Engineer: Let's begin with the molecules. The target is the DjlA N-terminal domain-containing protein, a co-chaperone from Lachnospiraceae, and the binder is an antibody Fv.

Target sequence: MFLDVLQEKNREMFLEACVSVTMLDRSLTERERKLVLAYCREMGIAEHIPQSSEGIAGITAMLAERAEVPERKAMALGILAFARIDGSMDGKSGFIEELAEGLKIGKDTAERLDFLLELCDSAYREMRRTILG
Starting heavy and light chains: VH: EVQLLESGGGLVQPGGSLRLSCAASGFTFQFKDMSWVRQAPGKGLEWVSAIGGSGSSTYYADSVKGRFTISRDNSKNTLYLQMNSLRDEDTAVYYCAKEGDFFFASGFKDWGQGTLVTVSS VL: DIQMTQSPSSLSASVGDRVTITCQASQDIYNYLNWYQQRPGKAPKLLIFEATDRATGVPSRFSGSGSGTDFTFTISSLQPEDIATYYCQQSKGNTDTFGQGTKLEIK

Predicted starting complex, target first:
């Protein structure tokens, strides 16, 4: 990820945005928990699982006012990866548009980042089959 | 929402050939590994073949190697299985299946309804 | 091909019972083991992937454990809608071999 471009003041709220994708309606999976902890390590903050009592729309609106454009794009990438790690986003194209709107980044930018995430996953599956085949 | 729709099944004599198709929608087809899985009447599931997202890597069960060819056309979002030299034991419902989610996730998360292939004299 | 041996081949249990199905691989498959439910006349449905992780929307009564060559699938409290055949499947590398299946019936 590119989470080291985030200003320190925005790092906790970014984590809250990630977990708000799922925590309002269920507990995090083990894969989701591990990703949150990995995000903490990349950002250089103490490992923890944040609470979120707000939906993602409220959190992204606050981040859009506080964060610069490169930060908001990096946050969008991280949130998209979090939302996809357990497959809950399959068939939910509206989420990408809502995220782009909330973070005030272009729809085309958010769609491009999501496309690049899928490309990375496809390449990684090919590496797995090559190594373990 | 992911949809997979198989077609091309039917009745064929031993030694004959068939080509199965699977129309895909609701996901980025070119990035997903796809498989064919079959089930003989009253029997269990048998994996047949898999193909990587780009189409450059193909894999086959020993029971079909040299007779079946998996392929894909990413411009048409379609998966294919060319079945040659068909035998009685190839009689089955053939399912199209999509590999699961991001980052090392495995398993066939989405399945079609299946298409029946009957090999009989 | 990697052989997957599933036990038992069939079983009957009462609503509320704990049900356990086992699967053994002919070689180390690490955690690349999946479990499926197939109801009569339907396509299979993924329940558990990577040995232990529940797929989205799968009830918490379904669980998986194990690694290497020995794997276990458990229904903690059997429900009437759980009538189905259950399959394990390895997805380690170039092949995706299924177990023979376990037919589950409820009395």

Where does the antibody sit?

Analyst: On a mostly helical face of the target. It is rich in arginine (Arg31, Arg84, Arg125, Arg128, Arg129), with acidic residues between (Asp90, Glu118, Asp121, Glu126) and greasy patches at Ile85 and at Phe115 with Leu119. Heavy CDR1 lies over Phe115, Glu118 and Leu119, heavy CDR3 runs across Arg31, Ile85 and Arg125, and the light chain covers Arg31, Arg128 and Arg129. Both the structures and the binding changes we discuss are a model's predictions; none has been observed. Residues are numbered sequentially along each chain.

Engineer: Take heavy Gly26Thr + Lys32His + Phe103Tyr, two mutations in CDR1 and one in CDR3. Would this variant be preferred over the parent sequence for engaging the target?

Analyst: No, neither is predicted to bind better, so the parent sequence stays. Lys32 forms a salt bridge with target Glu118; His32 keeps only a hydrogen bond. Tyr103 still packs on Ile85, trades Ala81 for Leu35, and adds a backbone hydrogen bond to Asp121 beside the one to Arg31. Gly26 has only a marginal contact with Gly91, and Thr26 has none. Gains and losses may simply offset.

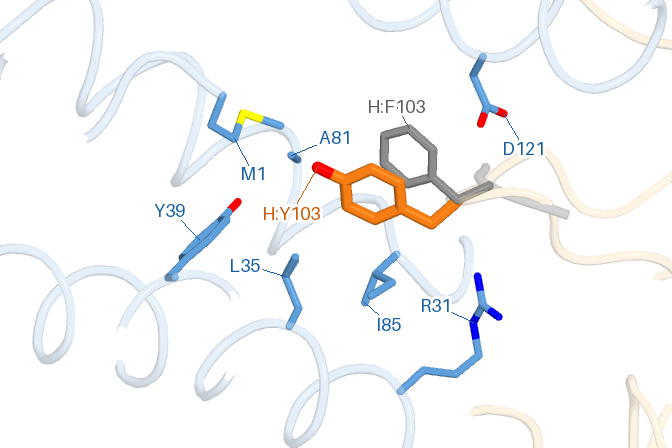
Heavy Phe103Tyr near target Arg31, Leu35, Ala81, Ile85 and Asp121, with the old side chain gray, the new one orange and the target blue. The close-ups each come from a single predicted structure, whose polar contacts are dashed; the text goes by what most predictions agree on, which may be fewer bonds.

Engineer: Next, heavy Gly26Glu + Phe103Trp + Ala105Val with light Gly93Ala. Does it render the binder less effective at binding the target?

Analyst: No, it is predicted to be equally effective, and the parent sequence is kept. Trp103 leaves Ala81 and Ile85 for Cys120, Asp121 and Tyr124. Val105 gives up a backbone hydrogen bond to Arg125 and packs on Asp86 instead. Light Ala93 loses the backbone hydrogen bond that Gly93 makes to Arg129, while Glu26 stays at the margin. The aromatic ring at 103 appears able to find another surface.

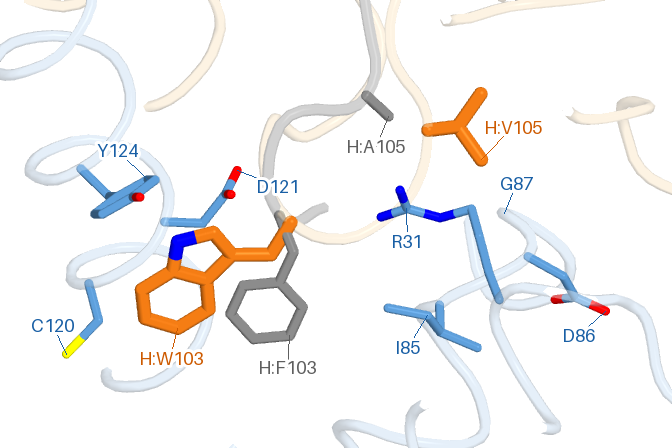
Heavy Phe103Trp and Ala105Val with target Ile85, Asp86, Cys120, Asp121 and Tyr124.

Engineer: True or false: compared with the parent sequence, heavy Gly100Leu + Asp101Ile with light Ser91Arg + Gly93Asp changes binding to the target very little?

Analyst: False; predicted binding deteriorates, and the mutations are dropped. In the parent, Gly100 makes a backbone hydrogen bond to Arg125, Asp101 sits near the like-charged Asp90, light Ser91 lies at the edge of Arg128, and light Gly93 bonds through its backbone to Arg129. The variant has no trustworthy modelled pose, so new contacts can't be read. One plausible contributor is Arg91, which brings positive charge towards Arg128.

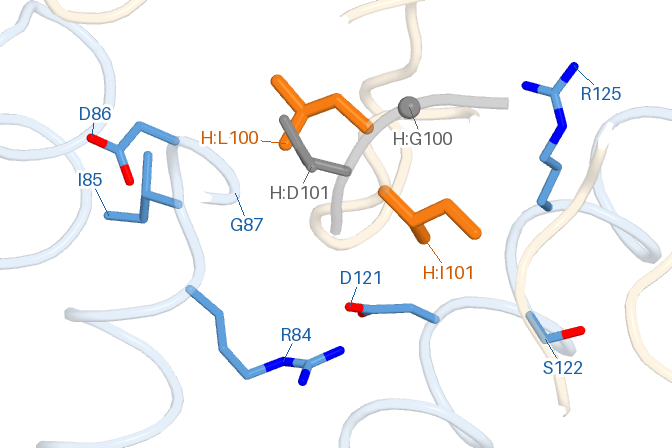
Heavy Gly100Leu and Asp101Ile near target Arg84, Asp86, Asp121 and Arg125.

Engineer: Judge the heavy Asp33Ser + Tyr59Lys + Phe102Tyr variant with light Asp96Ser: does binding to the target drop?

Analyst: Yes, it is predicted to drop, so the parent sequence remains. Asp33 has a salt bridge with Arg129, although it also sits near the like-charged Glu126. Tyr59 packs on that same arginine, and light Asp96 is at its edge. Phe102 packs on Asp121 and bonds through its backbone to Arg31. The new arrangement is too uncertain to interpret, but removing a negative charge and adding a lysine near Arg129 probably hurts.

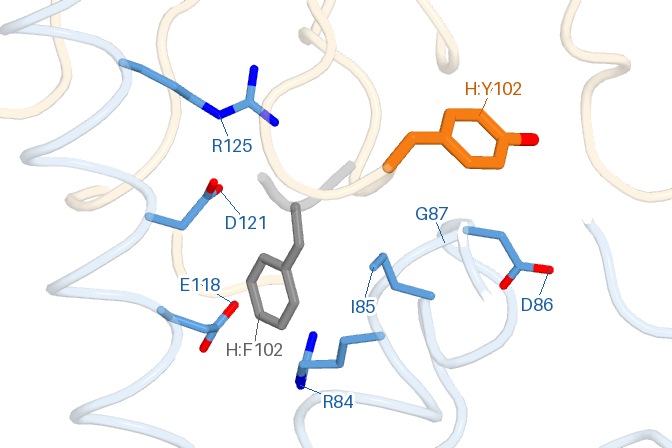
Heavy Phe102Tyr, with the variant laid onto the earlier design's pose, near target Arg84, Ile85, Asp86 and Asp121.

Engineer: Does the heavy Asp33Ser + Phe103Leu variant with light Ser91Tyr + Gly93Ser show enhanced affinity over the parent sequence?

Analyst: No, its predicted affinity is greatly diminished, and nothing is carried forward. At stake are the Asp33 salt bridge to Arg129, the packing of Phe103 on Ala81 and Ile85, and the light-chain contacts at Arg128 and Arg129. Again the model gives no dependable pose. Ser33 has no charge to offer Arg129, which may be part of the loss, but the four mutations can't be separated.

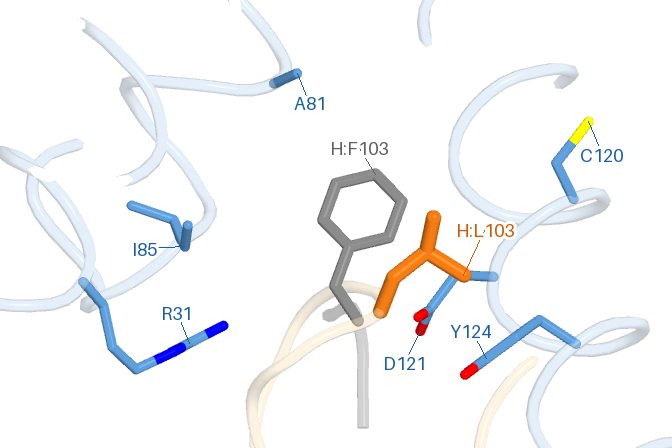
Heavy Phe103Leu near target Arg31, Ala81, Ile85, Cys120 and Tyr124.

Engineer: So if I introduce heavy Phe31Leu with light Asp53Lys + Ser91Arg + Gly93Arg, does binding go down?

Analyst: Yes, it is predicted to drop, and the parent sequence holds its place. Phe31 packs on Phe115, Glu118, Leu119 and Ser122, while light Asp53 packs on Arg31. The variant's placement is unreliable, so its contacts stay unknown. All three light-chain mutations add positive charge beside target arginines, so repulsion is a likely factor. What Phe31Leu does by itself is not shown.

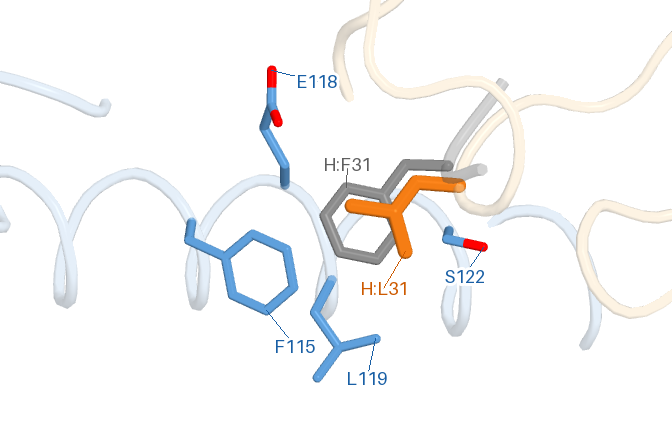
Heavy Phe31Leu with target Phe115, Glu118, Leu119 and Ser122.

Engineer: Consider heavy Gly26His + Phe31Ile + Phe102Val. Would it be preferred over the parent sequence?

Analyst: No; neither is predicted to bind better, so the parent sequence is unchanged. Ile31 still packs on Phe115 and Glu118 but leaves Leu119 and Ser122. Val102 moves from Asp121 to Arg31 and Asp86, and its backbone hydrogen bond shifts from Arg31 to Arg125. His26 has no lasting contact. A smaller apolar side chain seems tolerable at 31 and 102 in this combination.

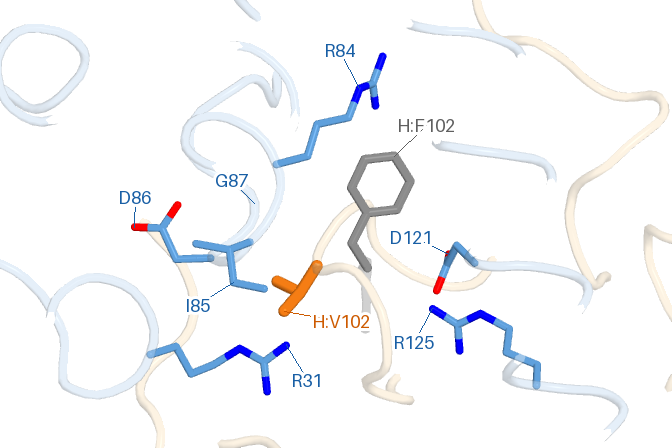
Heavy Phe102Val near target Arg31, Asp86, Asp121 and Arg125.

Engineer: Does heavy Phe31Leu + Gly53Ala + Ser106Trp with light Tyr30Ser render the binder less effective?

Analyst: No, it is predicted to be more effective, and all four mutations enter the parent sequence. Leu31 keeps every packing partner of Phe31. Ser106 only grazes Arg128, whereas Trp106 packs on both Arg125 and Arg128; its broad aromatic surface may well help. Ala53 remains peripheral, and light residue 30 touches nothing before or after. The gain belongs to the set, but it does show that Leu31 is compatible with improved predicted binding.

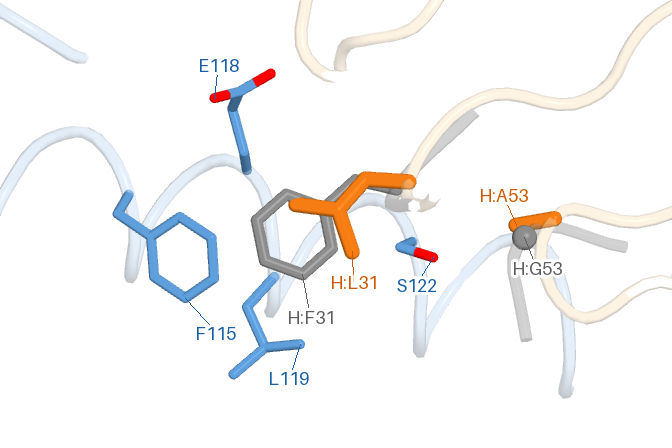
Heavy Phe31Leu and Gly53Ala near target Phe115, Glu118, Leu119 and Ser122.

Engineer: True or false: heavy Thr28Asn + Phe104Tyr + Asp110Tyr, compared with that new parent sequence, changes binding very little?

Analyst: False; predicted binding improves, and the three mutations are carried forward. Asn28 keeps the hydrogen bond to Glu118 and packs on it, though Thr28's packing on Phe115 goes. Tyr104 packs on Asp86 in place of a backbone hydrogen bond to Arg31. Asp110 has no steady contact, while Tyr110 both hydrogen-bonds to and packs on Asp90. Replacing an acid with a neutral, polar aromatic near Asp90 is a reasonable partial explanation, even though the salt bridge from Lys98 to Asp90 disappears.

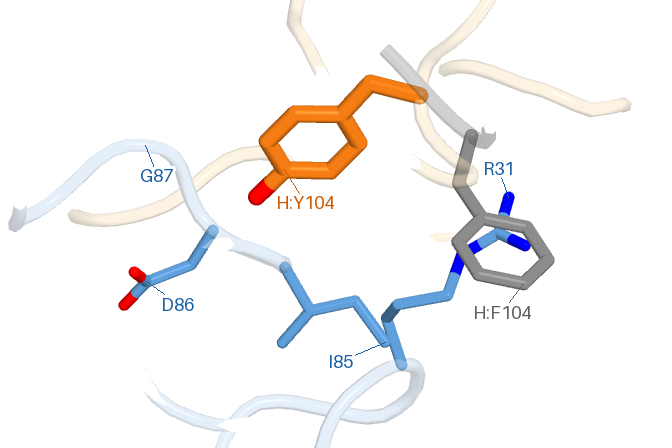
Heavy Phe104Tyr near target Arg31, Ile85, Asp86 and Gly87.

Engineer: Judge heavy Ser57Leu with light Lys92Asn + Asp96Tyr: does binding to the target drop?

Analyst: No, it is predicted to climb, and these mutations join the parent sequence. Ser57, in heavy CDR2, is marginal to Glu126; Leu57 packs on it, probably because it offers more surface. Light Tyr96 gains a hydrogen bond to Arg129 where Asp96 has no steady contact. Light Asn92 loses Lys92's backbone hydrogen bond to Arg128, a cost the set evidently absorbs.

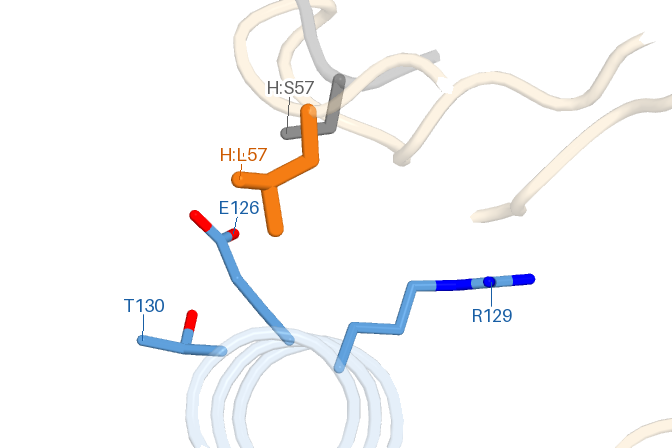
Heavy Ser57Leu near target Glu126, Arg129 and Thr130.

Engineer: Does heavy Asp33Gly + Ser56Arg + Leu57Phe + Tyr104Asp show enhanced affinity over the parent sequence?

Analyst: No, predicted affinity is far lower, and the parent sequence stands. There, Asp33 holds its salt bridge with Arg129, Leu57 packs on Glu126, and Tyr104 packs on Arg31 and Ile85 with a backbone hydrogen bond to Arg125. Ser56 is peripheral. No reliable pose replaces these contacts. Losing the charge at 33 is a likely contributor, as with Asp33Ser, but no variant tests it alone.

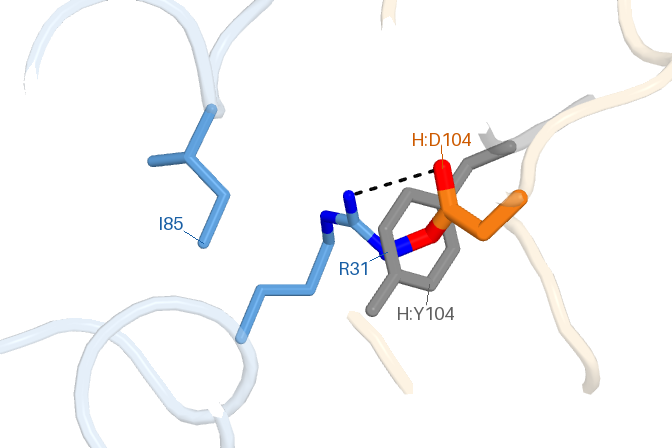
Heavy Tyr104Asp near target Arg31 and Ile85.

Engineer: So if I introduce heavy Leu31Ala + Lys32Arg + Tyr59Leu, does binding go down?

Analyst: Yes, it is predicted to fall sharply, and the mutations are rejected. This time the contacts are readable. Ala31 retains only Glu118, losing Phe115, Leu119 and Ser122, most likely because it is too small. Arg32 swaps the salt bridge with Glu118 for one with Asp121 and comes close to the like-charged Arg125. Leu59 still packs on Arg129, as Tyr59 does.

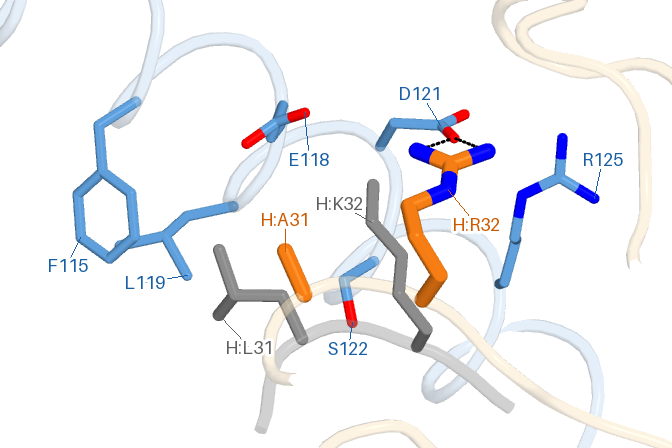
Heavy Leu31Ala and Lys32Arg near target Phe115, Glu118, Leu119, Asp121 and Arg125.

Engineer: Now heavy Gly100Val + Phe103Pro + Phe108Leu with light Gly93Thr. Would this variant be preferred over the parent sequence?

Analyst: Yes, it is predicted to bind better, and all four mutations are adopted. Val100 keeps the backbone hydrogen bond to Arg125. Pro103 exchanges Phe103's packing on Cys120, Asp121 and Tyr124 for Ile85, and its backbone hydrogen bond moves from Asp121 to Arg31. Heavy residue 108 has no steady contact either way, and light Thr93 stays at the edge of Leu132. Nearby, Phe102 gains packing on Asp86 and Gly87, but Glu99 loses its salt bridge with Arg129. This mixed picture doesn't explain the gain.

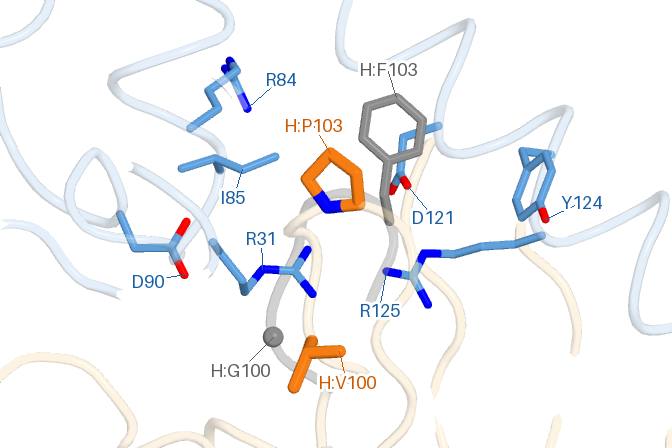
Heavy Gly100Val and Phe103Pro near target Arg31, Ile85, Asp121, Tyr124 and Arg125.

Engineer: Does heavy Asn28Thr + Pro103Phe + Trp106Ser + Tyr110Asp render the binder less effective?

Analyst: Yes, it is predicted to be less effective, so the parent sequence is retained. Thr28 keeps the hydrogen bond to Glu118 but not the packing. Phe103 still reaches Ile85 and adds Leu35. Ser106 gives up Trp106's packing on Tyr124 and Arg128, and Asp110 replaces a hydrogen bond to Asp90 with like charge. Lost aromatic surface at 106 and 110 is a fair suspect, though the shares can't be divided.

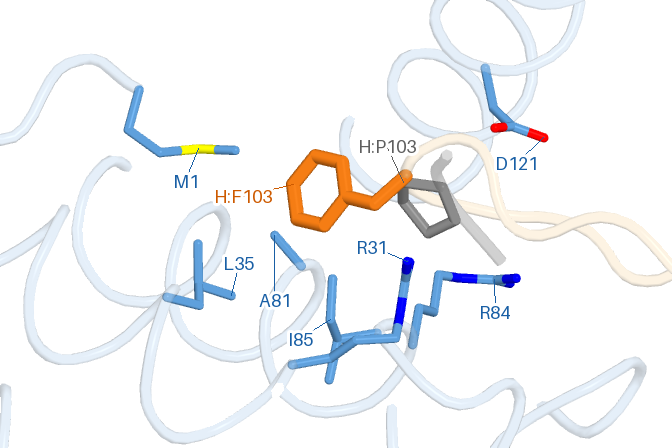
Heavy Pro103Phe near target Arg31, Leu35, Ala81 and Ile85.

Engineer: Which sequence comes out on top overall?

Analyst: The parent sequence that takes in heavy Gly100Val + Phe103Pro + Phe108Leu with light Gly93Thr, on top of the earlier accepted mutations. It is predicted to bind far better than the starting design.

Final heavy and light chains: VH: EVQLLESGGGLVQPGGSLRLSCAASGFNFQLKDMSWVRQAPGKGLEWVSAIGASGSLTYYADSVKGRFTISRDNSKNTLYLQMNSLRDEDTAVYYCAKEVDFPYAWGLKYWGQGTLVTVSS VL: DIQMTQSPSSLSASVGDRVTITCQASQDISNYLNWYQQRPGKAPKLLIFEATDRATGVPSRFSGSGSGTDFTFTISSLQPEDIATYYCQQSNTNTYTFGQGTKLEIK

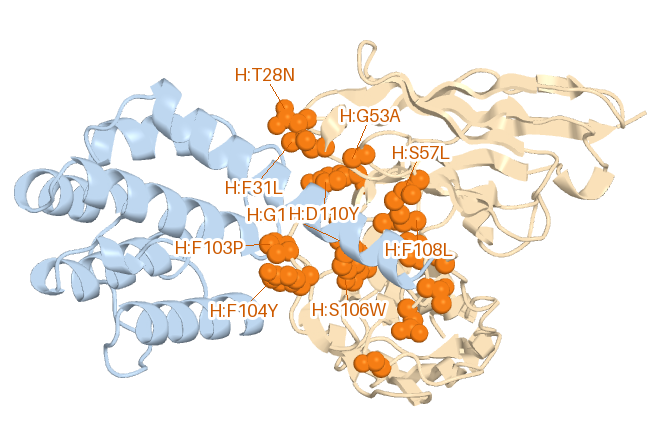
The whole final complex, with the target pale blue, the binder pale orange, and side chains that differ from the start as orange spheres.

Engineer: So what does this target want from a binder?

Analyst: The predictions favor matching its alternating charges and covering the greasy patches between them. At heavy 31, they favor a mid-sized apolar side chain: leucine works against Phe115 and Leu119, phenylalanine and isoleucine are tolerated, and alanine appears only in a much weaker variant. At heavy 32, lysine suits Glu118; histidine is neutral in its set, while arginine appears in a poor one. Keep the acid at heavy 33 for Arg129, since every variant without it is predicted to be worse, always alongside other mutations.

Tyrosine at heavy 59 is best left alone: lysine and leucine both appear only in losing sets. Leucine at 57 adds cover over Glu126. In heavy CDR3, tryptophan at 106 and tyrosine at 110 look favorable, as both arrive in improved sets and leave in a weaker one. Tyrosine suits 104, where aspartate does not appear to. Position 103 depends on context: proline sits in the best design, yet tyrosine and tryptophan are neutral replacements for phenylalanine earlier on.

On the light chain, Glu50 pairs with Arg31 but is never varied, so its importance is untested. Avoid adding arginine at light 91 or 93, next to Arg128 and Arg129, and avoid placing an acid at heavy 110, facing Asp90. Because the mutations come in groups, these are leanings rather than isolated effects.